The target is a DUF427 domain-containing protein from Gammaproteobacteria: MSDRPIKQPGPDHPIDIHPTPGRVVVIADGAIVADSRATLTVSEAGLPDVYYIPRADTDLSLLTPTPLKTYCPYKGEASYFSLPGEQGENAVWSYPKPFPAVAQIKEYLAFYPERVEDIRILPEA

The starting binder is a nanobody, numbered sequentially along its chain: QLQLVESGGGLVQAGGSMRLSCAASRNIRFFGVGWHRQAPGKQRELVAKINGDRTDYADSVKGRFTISRDNTKNTVYLQMNSLKVEDTAVYYCAAYGYRGETGYWGQGTQVTVSS

This is the structural model for those sequences.
Amino acid sequence: MSDRPIKQPGPDHPIDIHPTPGRVVVIADGAIVADSRATLTVSEAGLPDVYYIPRADTDLSLLTPTPLKTYCPYKGEASYFSLPGEQGENAVWSYPKPFPAVAQIKEYLAFYPERVEDIRILPEA
Amino acid sequence: QLQLVESGGGLVQAGGSMRLSCAASRNIRFFGVGWHRQAPGKQRELVAKINGDRTDYADSVKGRFTISRDNTKNTVYLQMNSLKVEDTAVYYCAAYGYRGETGYWGQGTQVTVSS
């Protein structure tokens, strides 16, 4: 289908973006990929919460861009990266040009929890 | 690899209450979690699910069942009140990834409601 709909969040499909309290650490293949106190949580409709981490808090040398693209009518087109290790293929996504409703997550990185070793949310000490 | 283990099932009289637990081997907070049930000879059906702060229930259990999550214990619960004989089934815990796939299932726990 070449016609890609654009939809606005609302009562039928709510999207809420808020700062994630505390420290978020992502571990893959024995390495710390990301470590951030500036993570955003996206709570969307019937989906699990997703943690979006700024690139400044991510070890970008561990990310390999891939040709995969996916499309969300609420957020726009996602680009993908792989992590090291056998389960790391397309484990990371990002919205380089998100729709205005989710502009806050522009270029932030999100991780599939099943494709990383661990994601930890640690409270502030 | 996420592993799920259900517990808390057993025999209960109609009108009674029971709480099922689903213990996860790692951070359950990053997954959507659902309870499904399957009576003998019937199709497996979704009973309740939790995604972030949002919960959804099958009409047949609404008002009687409550799904909840304790992220510090990596455990999801199904509180079942006002149990009926038709609630008799094997109850399965399932975790859903960000793509909406049901990727991980427990082995199930039997709930038997006697009249």

All structures and binding outcomes here are computed predictions, not measurements.

The first step mutates the binder's isoleucine 28 to valine, glycine 32 to glutamate and glycine 100 to aspartate. If these mutations are made, binding is predicted to be severely compromised. In the parent sequence, the best design so far, Gly32 of CDR1 grazes target Pro48, while Ile28 and Gly100 make no lasting contact. The variant cannot be placed reliably on the target. A carboxylate beside the nonpolar proline ring may be unwelcome, but no single mutation can be blamed.

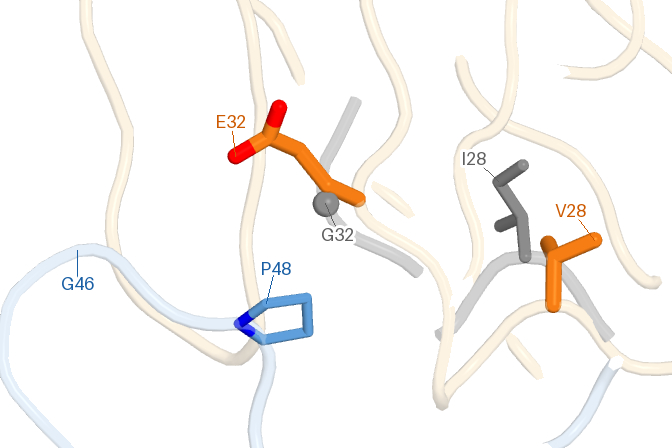
Glycine 32 to glutamate and isoleucine 28 to valine, with old side chains gray, new ones orange, and target Gly46 and Pro48 blue. These views use one predicted model apiece and draw its polar contacts as dashes; only those that persist from model to model count as bonds in the text.

With glycine 97 to alanine, arginine 99 to serine and glycine 103 to threonine, all in CDR3, computed binding comes out far weaker than for the parent sequence. Binder Arg99 lies against target Tyr112 and hydrogen-bonds to it, Gly97 skims Pro48 and Glu114, and Gly103 has no regular partner. Serine may be too short to replace arginine, or the loop may need its glycine flexibility; the variant's placement is too uncertain to tell.

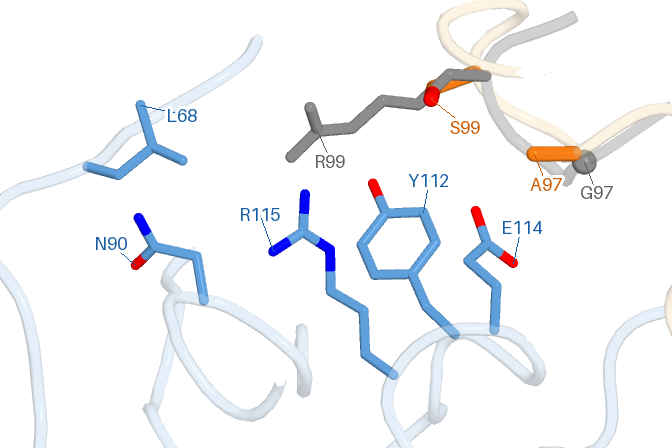
Arginine 99 to serine and glycine 97 to alanine, overlaid on the parent's pose, with target Tyr112, Glu114 and Arg115.

Introducing isoleucine 28 to valine, phenylalanine 30 to tyrosine and glycine 97 to alanine greatly decreases predicted affinity. Binder Phe30 occupies a hydrophobic patch formed by target Tyr51, Pro113, Ile119 and Ile121, whereas the other two positions contribute little direct contact. Tyrosine's added hydroxyl could be hard to accommodate there, although the variant yields no dependable complex to show it.

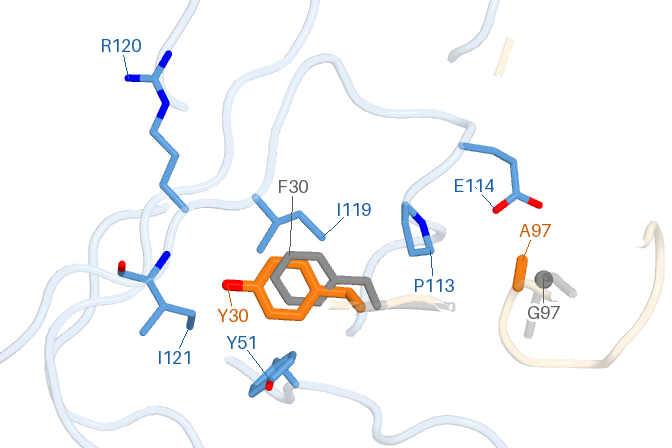
Phenylalanine 30 to tyrosine and glycine 97 to alanine, with target Tyr51, Pro113, Ile119 and Ile121.

For the variant combining phenylalanine 31 to leucine, glycine 52 to aspartate and tyrosine 98 to histidine, modelled binding strength seems far lower than for the parent sequence. Binder Phe31 rests on target Pro113 and Glu114. Tyr98 lies among target Pro48, Val50, Trp93 and Tyr112 and hydrogen-bonds to the Asp49 backbone. No clear binding mode survives, perhaps because both large rings give way to smaller groups while position 52 brings a like charge toward Asp49.

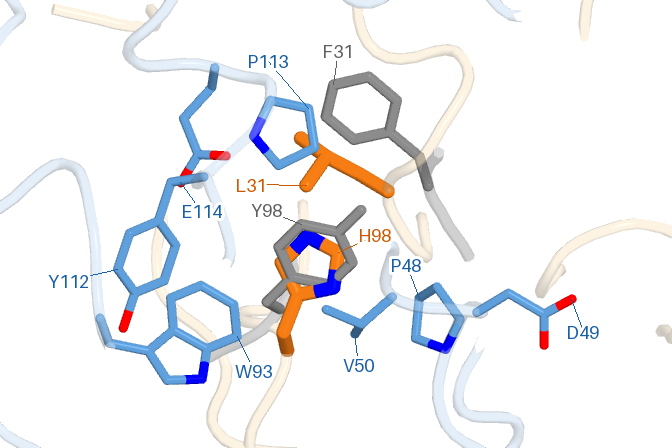
Tyrosine 98 to histidine and phenylalanine 31 to leucine, with target Val50, Trp93, Tyr112, Pro113 and Glu114.

If the only mutation is arginine 29 to leucine, binding is expected to suffer. This CDR1 arginine leans on target Ile121, so leucine might look like a natural partner, yet the variant finds no settled position. The site may prefer a side chain with a nonpolar stem and a polar tip.

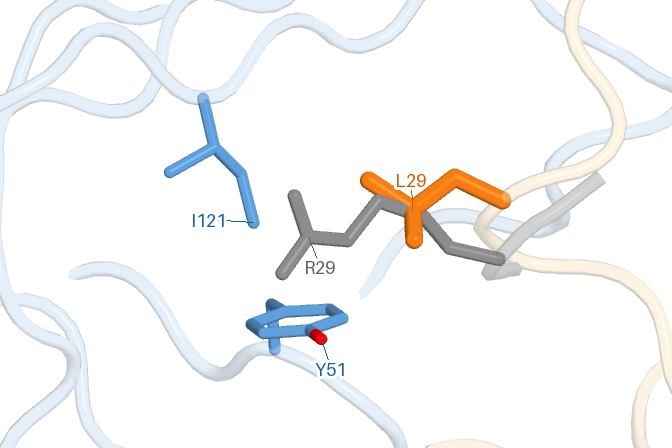
Arginine 29 to leucine, with target Tyr51 and Ile121.

With phenylalanine 31 to lysine, predicted binding comes out much weaker than for the parent sequence. A flexible, charged chain replaces the ring covering target Pro113 and Glu114, and the complex becomes poorly defined. Aromatic faces stack well on proline, and a possible charge pair with Glu114 appears to be no substitute.

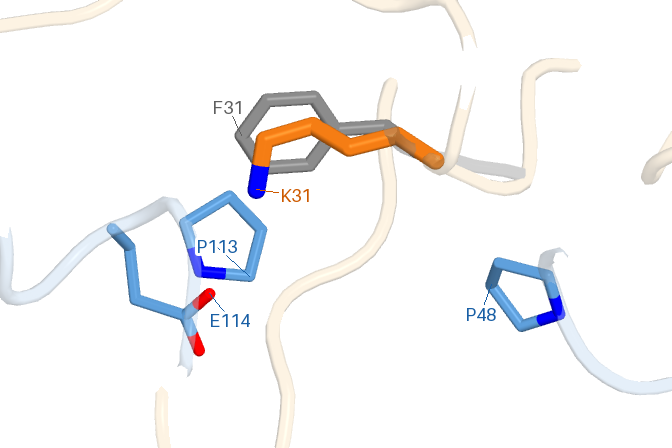
Phenylalanine 31 to lysine, overlaid on the parent's pose, with target Pro48, Pro113 and Glu114.

Mutating phenylalanine 30 to threonine increases predicted affinity, and this variant becomes the parent sequence. Thr30 keeps the contacts with target Tyr51, Pro113 and Ile119 and gives up Ile121. Since a contact is lost, the gain presumably reflects fit: a compact, branched side chain may sit in this patch more easily than a ring.

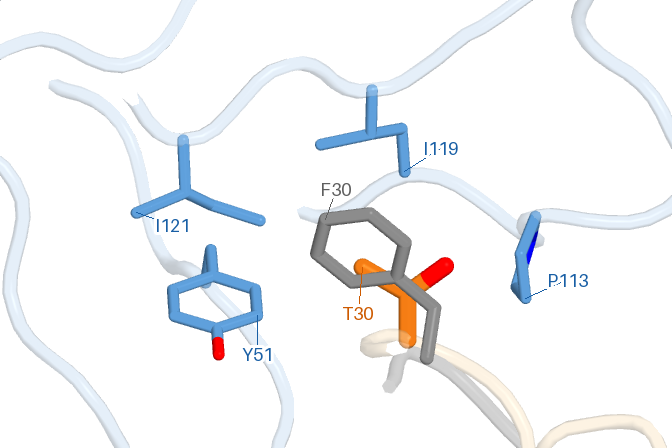
Phenylalanine 30 to threonine, with target Tyr51, Pro113, Ile119 and Ile121.

The next step combines threonine 30 to serine, asparagine 51 to histidine and tyrosine 104 to methionine, and computed binding strength seems far below that of the new parent. Ser30 leaves the hydrophobic patch, and Met104 loses the tyrosine's contact with target Glu114. In CDR2, Asn51 hydrogen-bonds to the target's Gly46 backbone and touches Leu47 and Pro48; histidine keeps only Pro48. The binder shifts, bringing its Lys49 and Tyr96 onto target Gly46 and Leu47 but breaking contacts made by its Arg26, Asn27 and Gln-free CDR1 neighbour Arg29. The new contacts apparently cannot repay the loosening of CDR1.

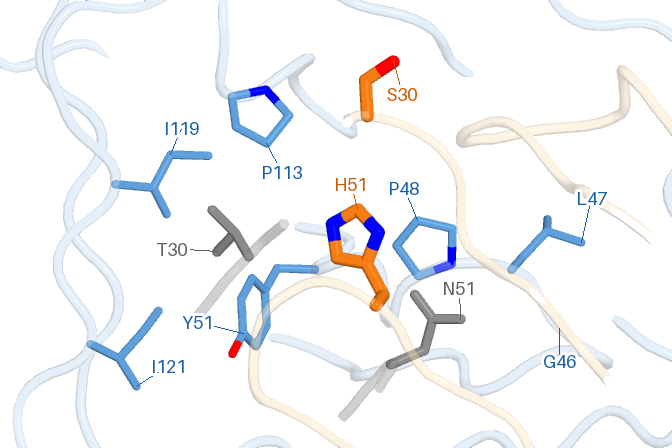
Asparagine 51 to histidine and threonine 30 to serine, with target Gly46, Leu47, Pro48, Tyr51 and Ile119.

If threonine 30 to tyrosine, glycine 52 to tyrosine and glycine 97 to alanine are made together, predicted binding is badly compromised. Each adds bulk close to the target: in the hydrophobic patch, beside Asp49, and near Pro48 and Glu114, respectively. Crowding is a plausible cause, though the variant has no trustworthy bound structure.

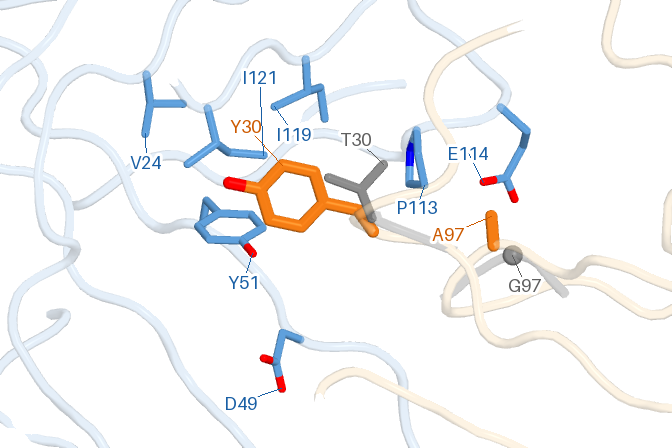
Threonine 30 to tyrosine and glycine 97 to alanine, overlaid on the parent's pose, with target Tyr51, Pro113, Glu114 and Ile119.

With threonine 30 to valine, modelled binding comes out about equal to the parent sequence, so threonine stays. Valine has nearly the same shape and meets the same target residues, Tyr51, Pro113 and Ile119. This suggests that the small branched shape matters more than the hydroxyl.

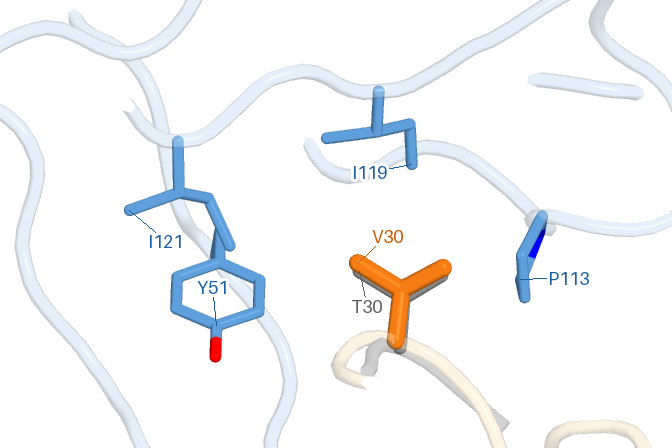
Threonine 30 to valine, with target Tyr51, Pro113, Ile119 and Ile121.

Introducing threonine 30 to leucine, glycine 52 to asparagine and arginine 54 to lysine sharply decreases predicted affinity. Leu30 keeps threonine's partners, and Asn52 gains a hydrogen bond to the target's Leu47 backbone as binder Asn51 loses its packing there. The largest change is at CDR2 position 54, where arginine touches target Ser43, hydrogen-bonds to the Leu47 backbone and forms a salt bridge with Asp49. Lysine sustains none of this, so the broad guanidinium group may matter beyond its charge, although the step does not isolate it.

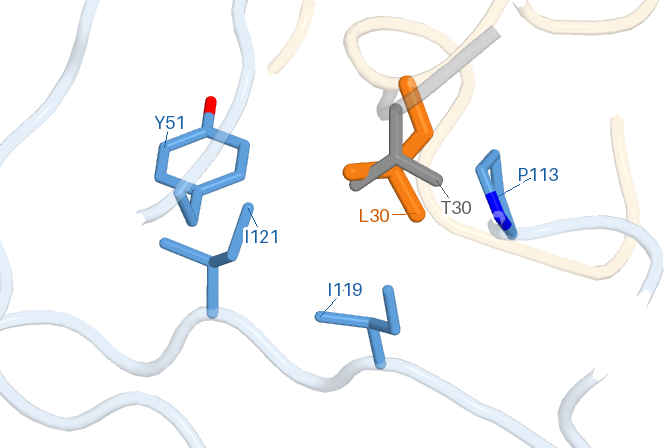
Threonine 30 to leucine, with target Tyr51, Pro113, Ile119 and Ile121.

For glycine 32 to leucine, asparagine 51 to tyrosine and tyrosine 104 to tryptophan together, computed binding strength seems level with the parent sequence, which is retained. Leu32 brushes target Gly46 and Pro48, Tyr51 trades asparagine's contacts for packing on Gly46, and Trp104 still meets Glu114. Binder Tyr98 gains a backbone hydrogen bond to Glu114, but Asn27 loses its bond to target Ile119 and Arg99 approaches the target's like-charged Lys75. Gains and losses may simply cancel.

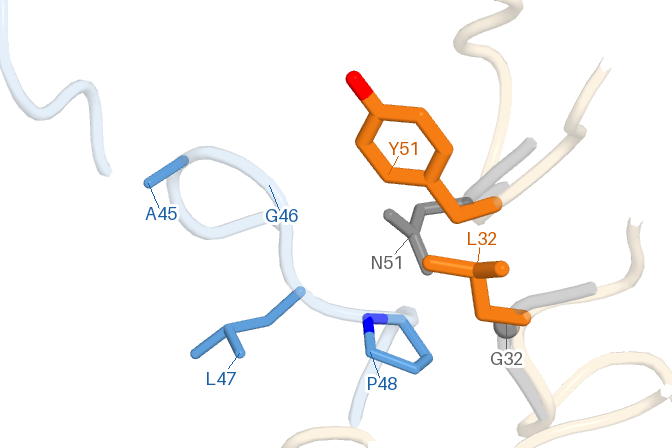
Asparagine 51 to tyrosine and glycine 32 to leucine, with target Ala45, Gly46, Leu47 and Pro48.

If glycine 32 to lysine is made alone, binding is predicted to weaken. Lysine reaches target Pro48 and hydrogen-bonds to the Gly46 backbone, and binder Tyr98 gains contacts too, while Tyr104 parts from target Glu114. The contacts do not readily explain the decline; partly burying a charge may cost more than they return.

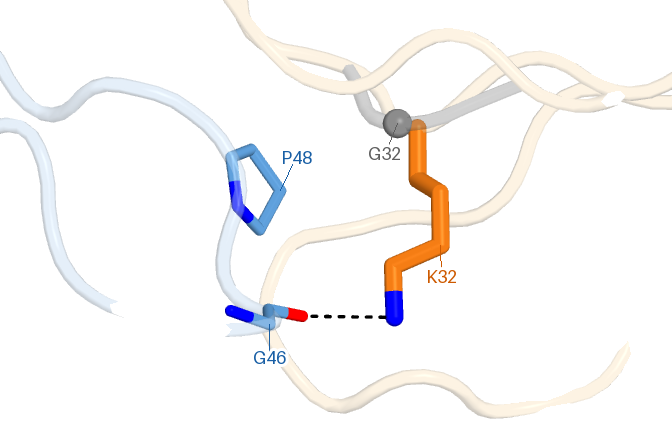
Glycine 32 to lysine, with target Gly46 and Pro48.

With arginine 29 to glutamine, tyrosine 96 to phenylalanine and glycine 100 to serine, predicted binding comes out far stronger, and all three enter the parent sequence. Locally little changes: Gln29 still rests on target Ile121, Phe96 still skims Pro48, and Ser100 just reaches Glu114. Elsewhere, binder Arg26 and Arg99 form salt bridges with target Asp118 and Glu44, respectively, although Arg99 also nears Lys75 and binder Asn27 loses its bond to Ile119. The benefit may come from the loops resettling, and it cannot be assigned to one mutation.

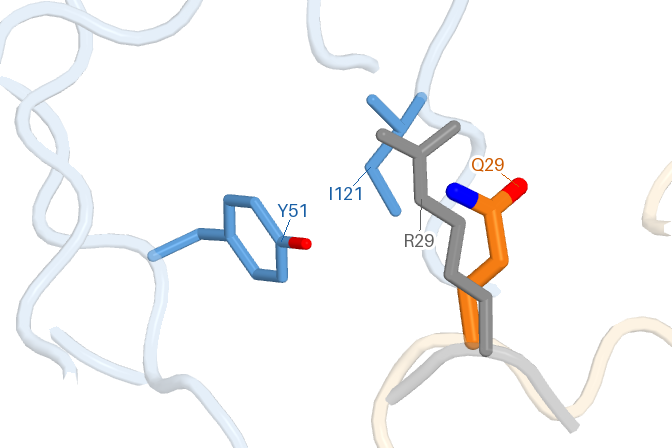
Arginine 29 to glutamine, with target Tyr51 and Ile121.

Introducing threonine 30 to serine, phenylalanine 31 to tryptophan and glycine 97 to alanine leaves predicted affinity essentially unchanged, and none is kept. Ser30 holds only target Tyr51, while Trp31 preserves the aromatic contact with Pro113 and Glu114 and Ala97 closes against the same pair. Binder Arg26 loses its bonds to target Val116 and Asp118, and Tyr98 leaves Tyr112. Closer packing around Pro113 may offset these losses.

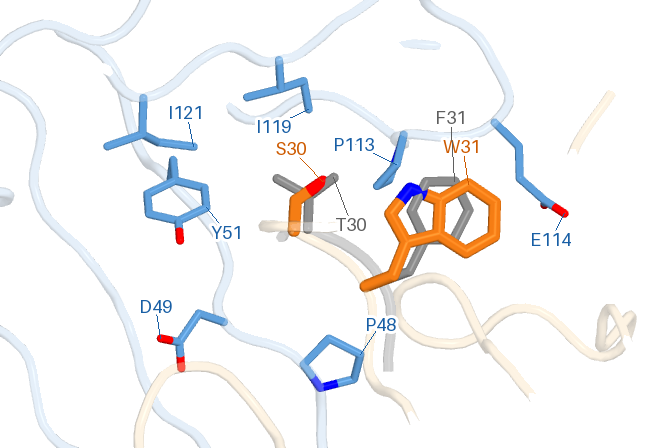
Threonine 30 to serine and phenylalanine 31 to tryptophan, with target Tyr51, Pro113, Glu114 and Ile119.

Modelled binding strength for the single mutation glycine 32 to leucine seems level with the parent sequence, which stands. Leucine settles on target Pro48, binder Gln29 gains a hydrogen bond to the Ile121 backbone, and Asn51 exchanges its bond to target Gly46 for bonds to the Leu47 and Asp49 backbones. In apparent compensation, binder Arg26 loses its salt bridge and Thr30 its contact with target Pro113.

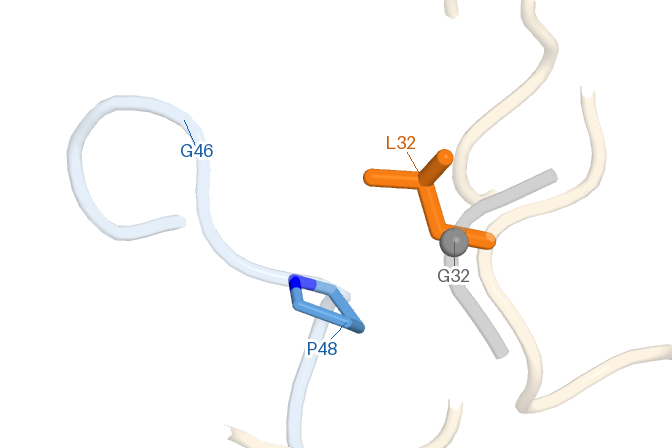
Glycine 32 to leucine, with target Gly46 and Pro48.

If glycine 32 to leucine is joined by arginine 99 to methionine and threonine 102 to asparagine, binding is predicted to improve, and the variant becomes the parent sequence. Arg99 pairs with target Glu44 and touches Leu47, but sits near the positive Lys75. Neutral Met99 instead lies along target Tyr112, Glu114 and Arg115, with a backbone hydrogen bond to Glu114. The shifts seen with Leu32 alone recur, and binder Asn27 gains a hydrogen bond to target Asp118. Because Leu32 alone makes little difference and Asn102 has no stable contact, methionine is the likeliest contributor, though it is not tested separately.

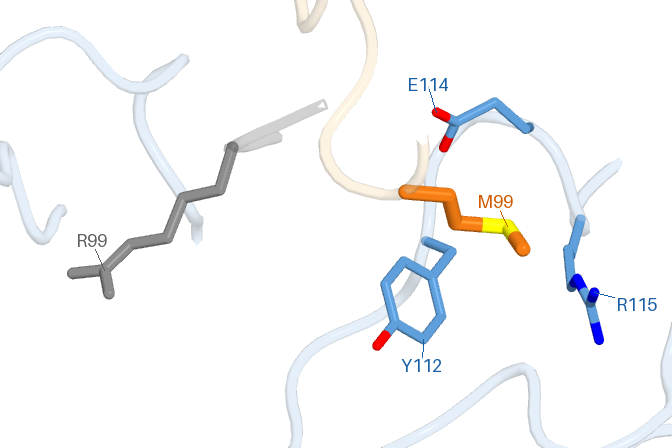
Arginine 99 to methionine, with the old binder overlaid on the new pose beside target Tyr112, Glu114 and Arg115.

With tyrosine 98 to valine, computed binding comes out about equal to the parent sequence, and tyrosine is kept. Valine retains target Val50, Trp93 and Tyr112 and the backbone hydrogen bond to Glu114, while exchanging Leu47 for Pro113. In this setting the site appears to need nonpolar surface more than an aromatic ring.

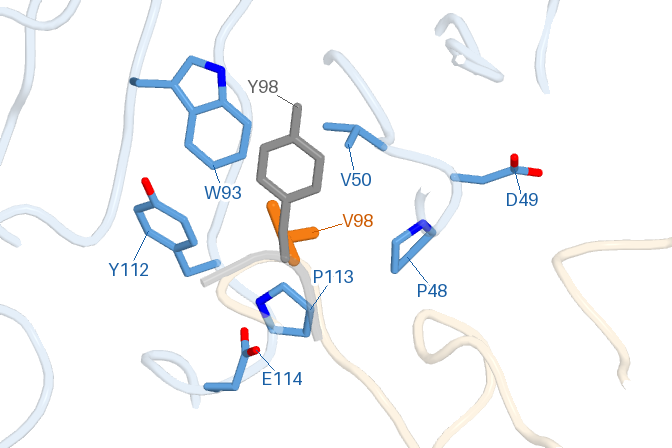
Tyrosine 98 to valine, with target Val50, Trp93, Tyr112, Pro113 and Glu114.

Mutating glutamine 29 to isoleucine greatly decreases predicted affinity. Isoleucine still touches target Ile121, but its side chain cannot hydrogen-bond to that residue's backbone. Binder Asn27 also loses its bond to target Asp118, although Thr30 regains Pro113. Together with the earlier leucine variant, this suggests that position 29 needs a polar end.

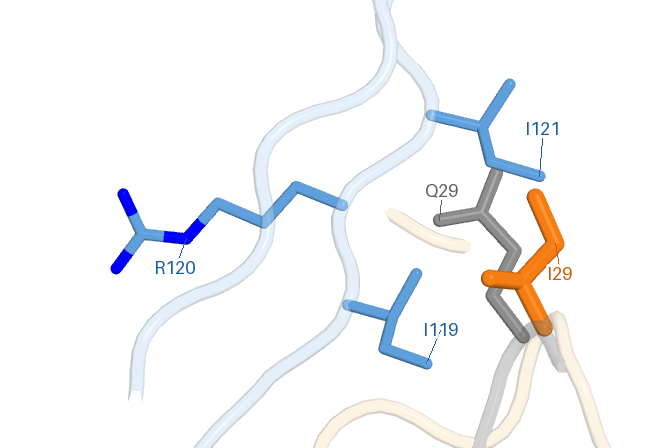
Glutamine 29 to isoleucine, with target Ile119, Arg120 and Ile121.

The best design overall carries Gln29, Thr30, Leu32, Phe96, Met99, Ser100 and Asn102. It has a confidently modelled interface and is predicted to bind far better than the starting nanobody.

Its sequence is: QLQLVESGGGLVQAGGSMRLSCAASRNIQTFLVGWHRQAPGKQRELVAKINGDRTDYADSVKGRFTISRDNTKNTVYLQMNSLKVEDTAVYYCAAFGYMSENGYWGQGTQVTVSS

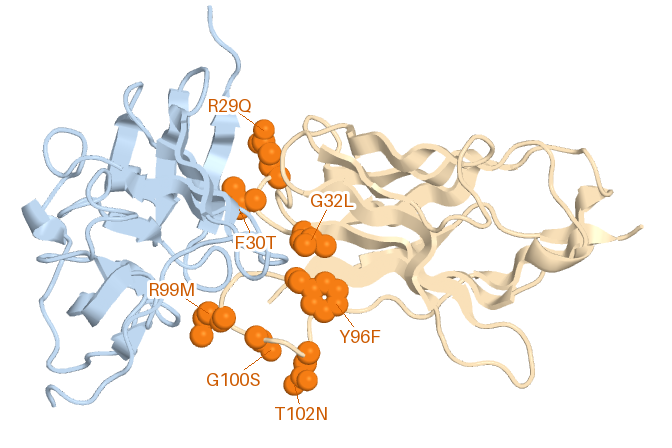
The whole final complex, with the target pale blue, the binder pale orange and the side chains that differ from the start as orange spheres.

Against this target, the predictions favor well-fitted nonpolar contacts bordered by hydrogen bonds, many of them to the target's backbone. In CDR1, that means a polar-tipped residue such as glutamine at 29 against target Ile121, a small branched threonine or valine at 30 against Tyr51 and Ile119, and an aromatic ring at 31 over Pro113 and Glu114. Binder Arg26 and Asn27 add hydrogen bonds alongside, and position 32 accepts glycine or leucine. In CDR2, the favored design keeps Asn51 against the backbone of target Leu47 and Asp49, and Arg54 paired with Asp49. In CDR3, it places tyrosine or valine at 98 against target Val50, Trp93 and Tyr112, and methionine at 99 along Tyr112, Glu114 and Arg115.

The predictions disfavor purely aliphatic residues at 29 and lysine at 31 or 32. On the weaker evidence of combined mutations, they also argue against tyrosine at 30, glutamate at 32, and replacing the binder's Gly52 or Arg54.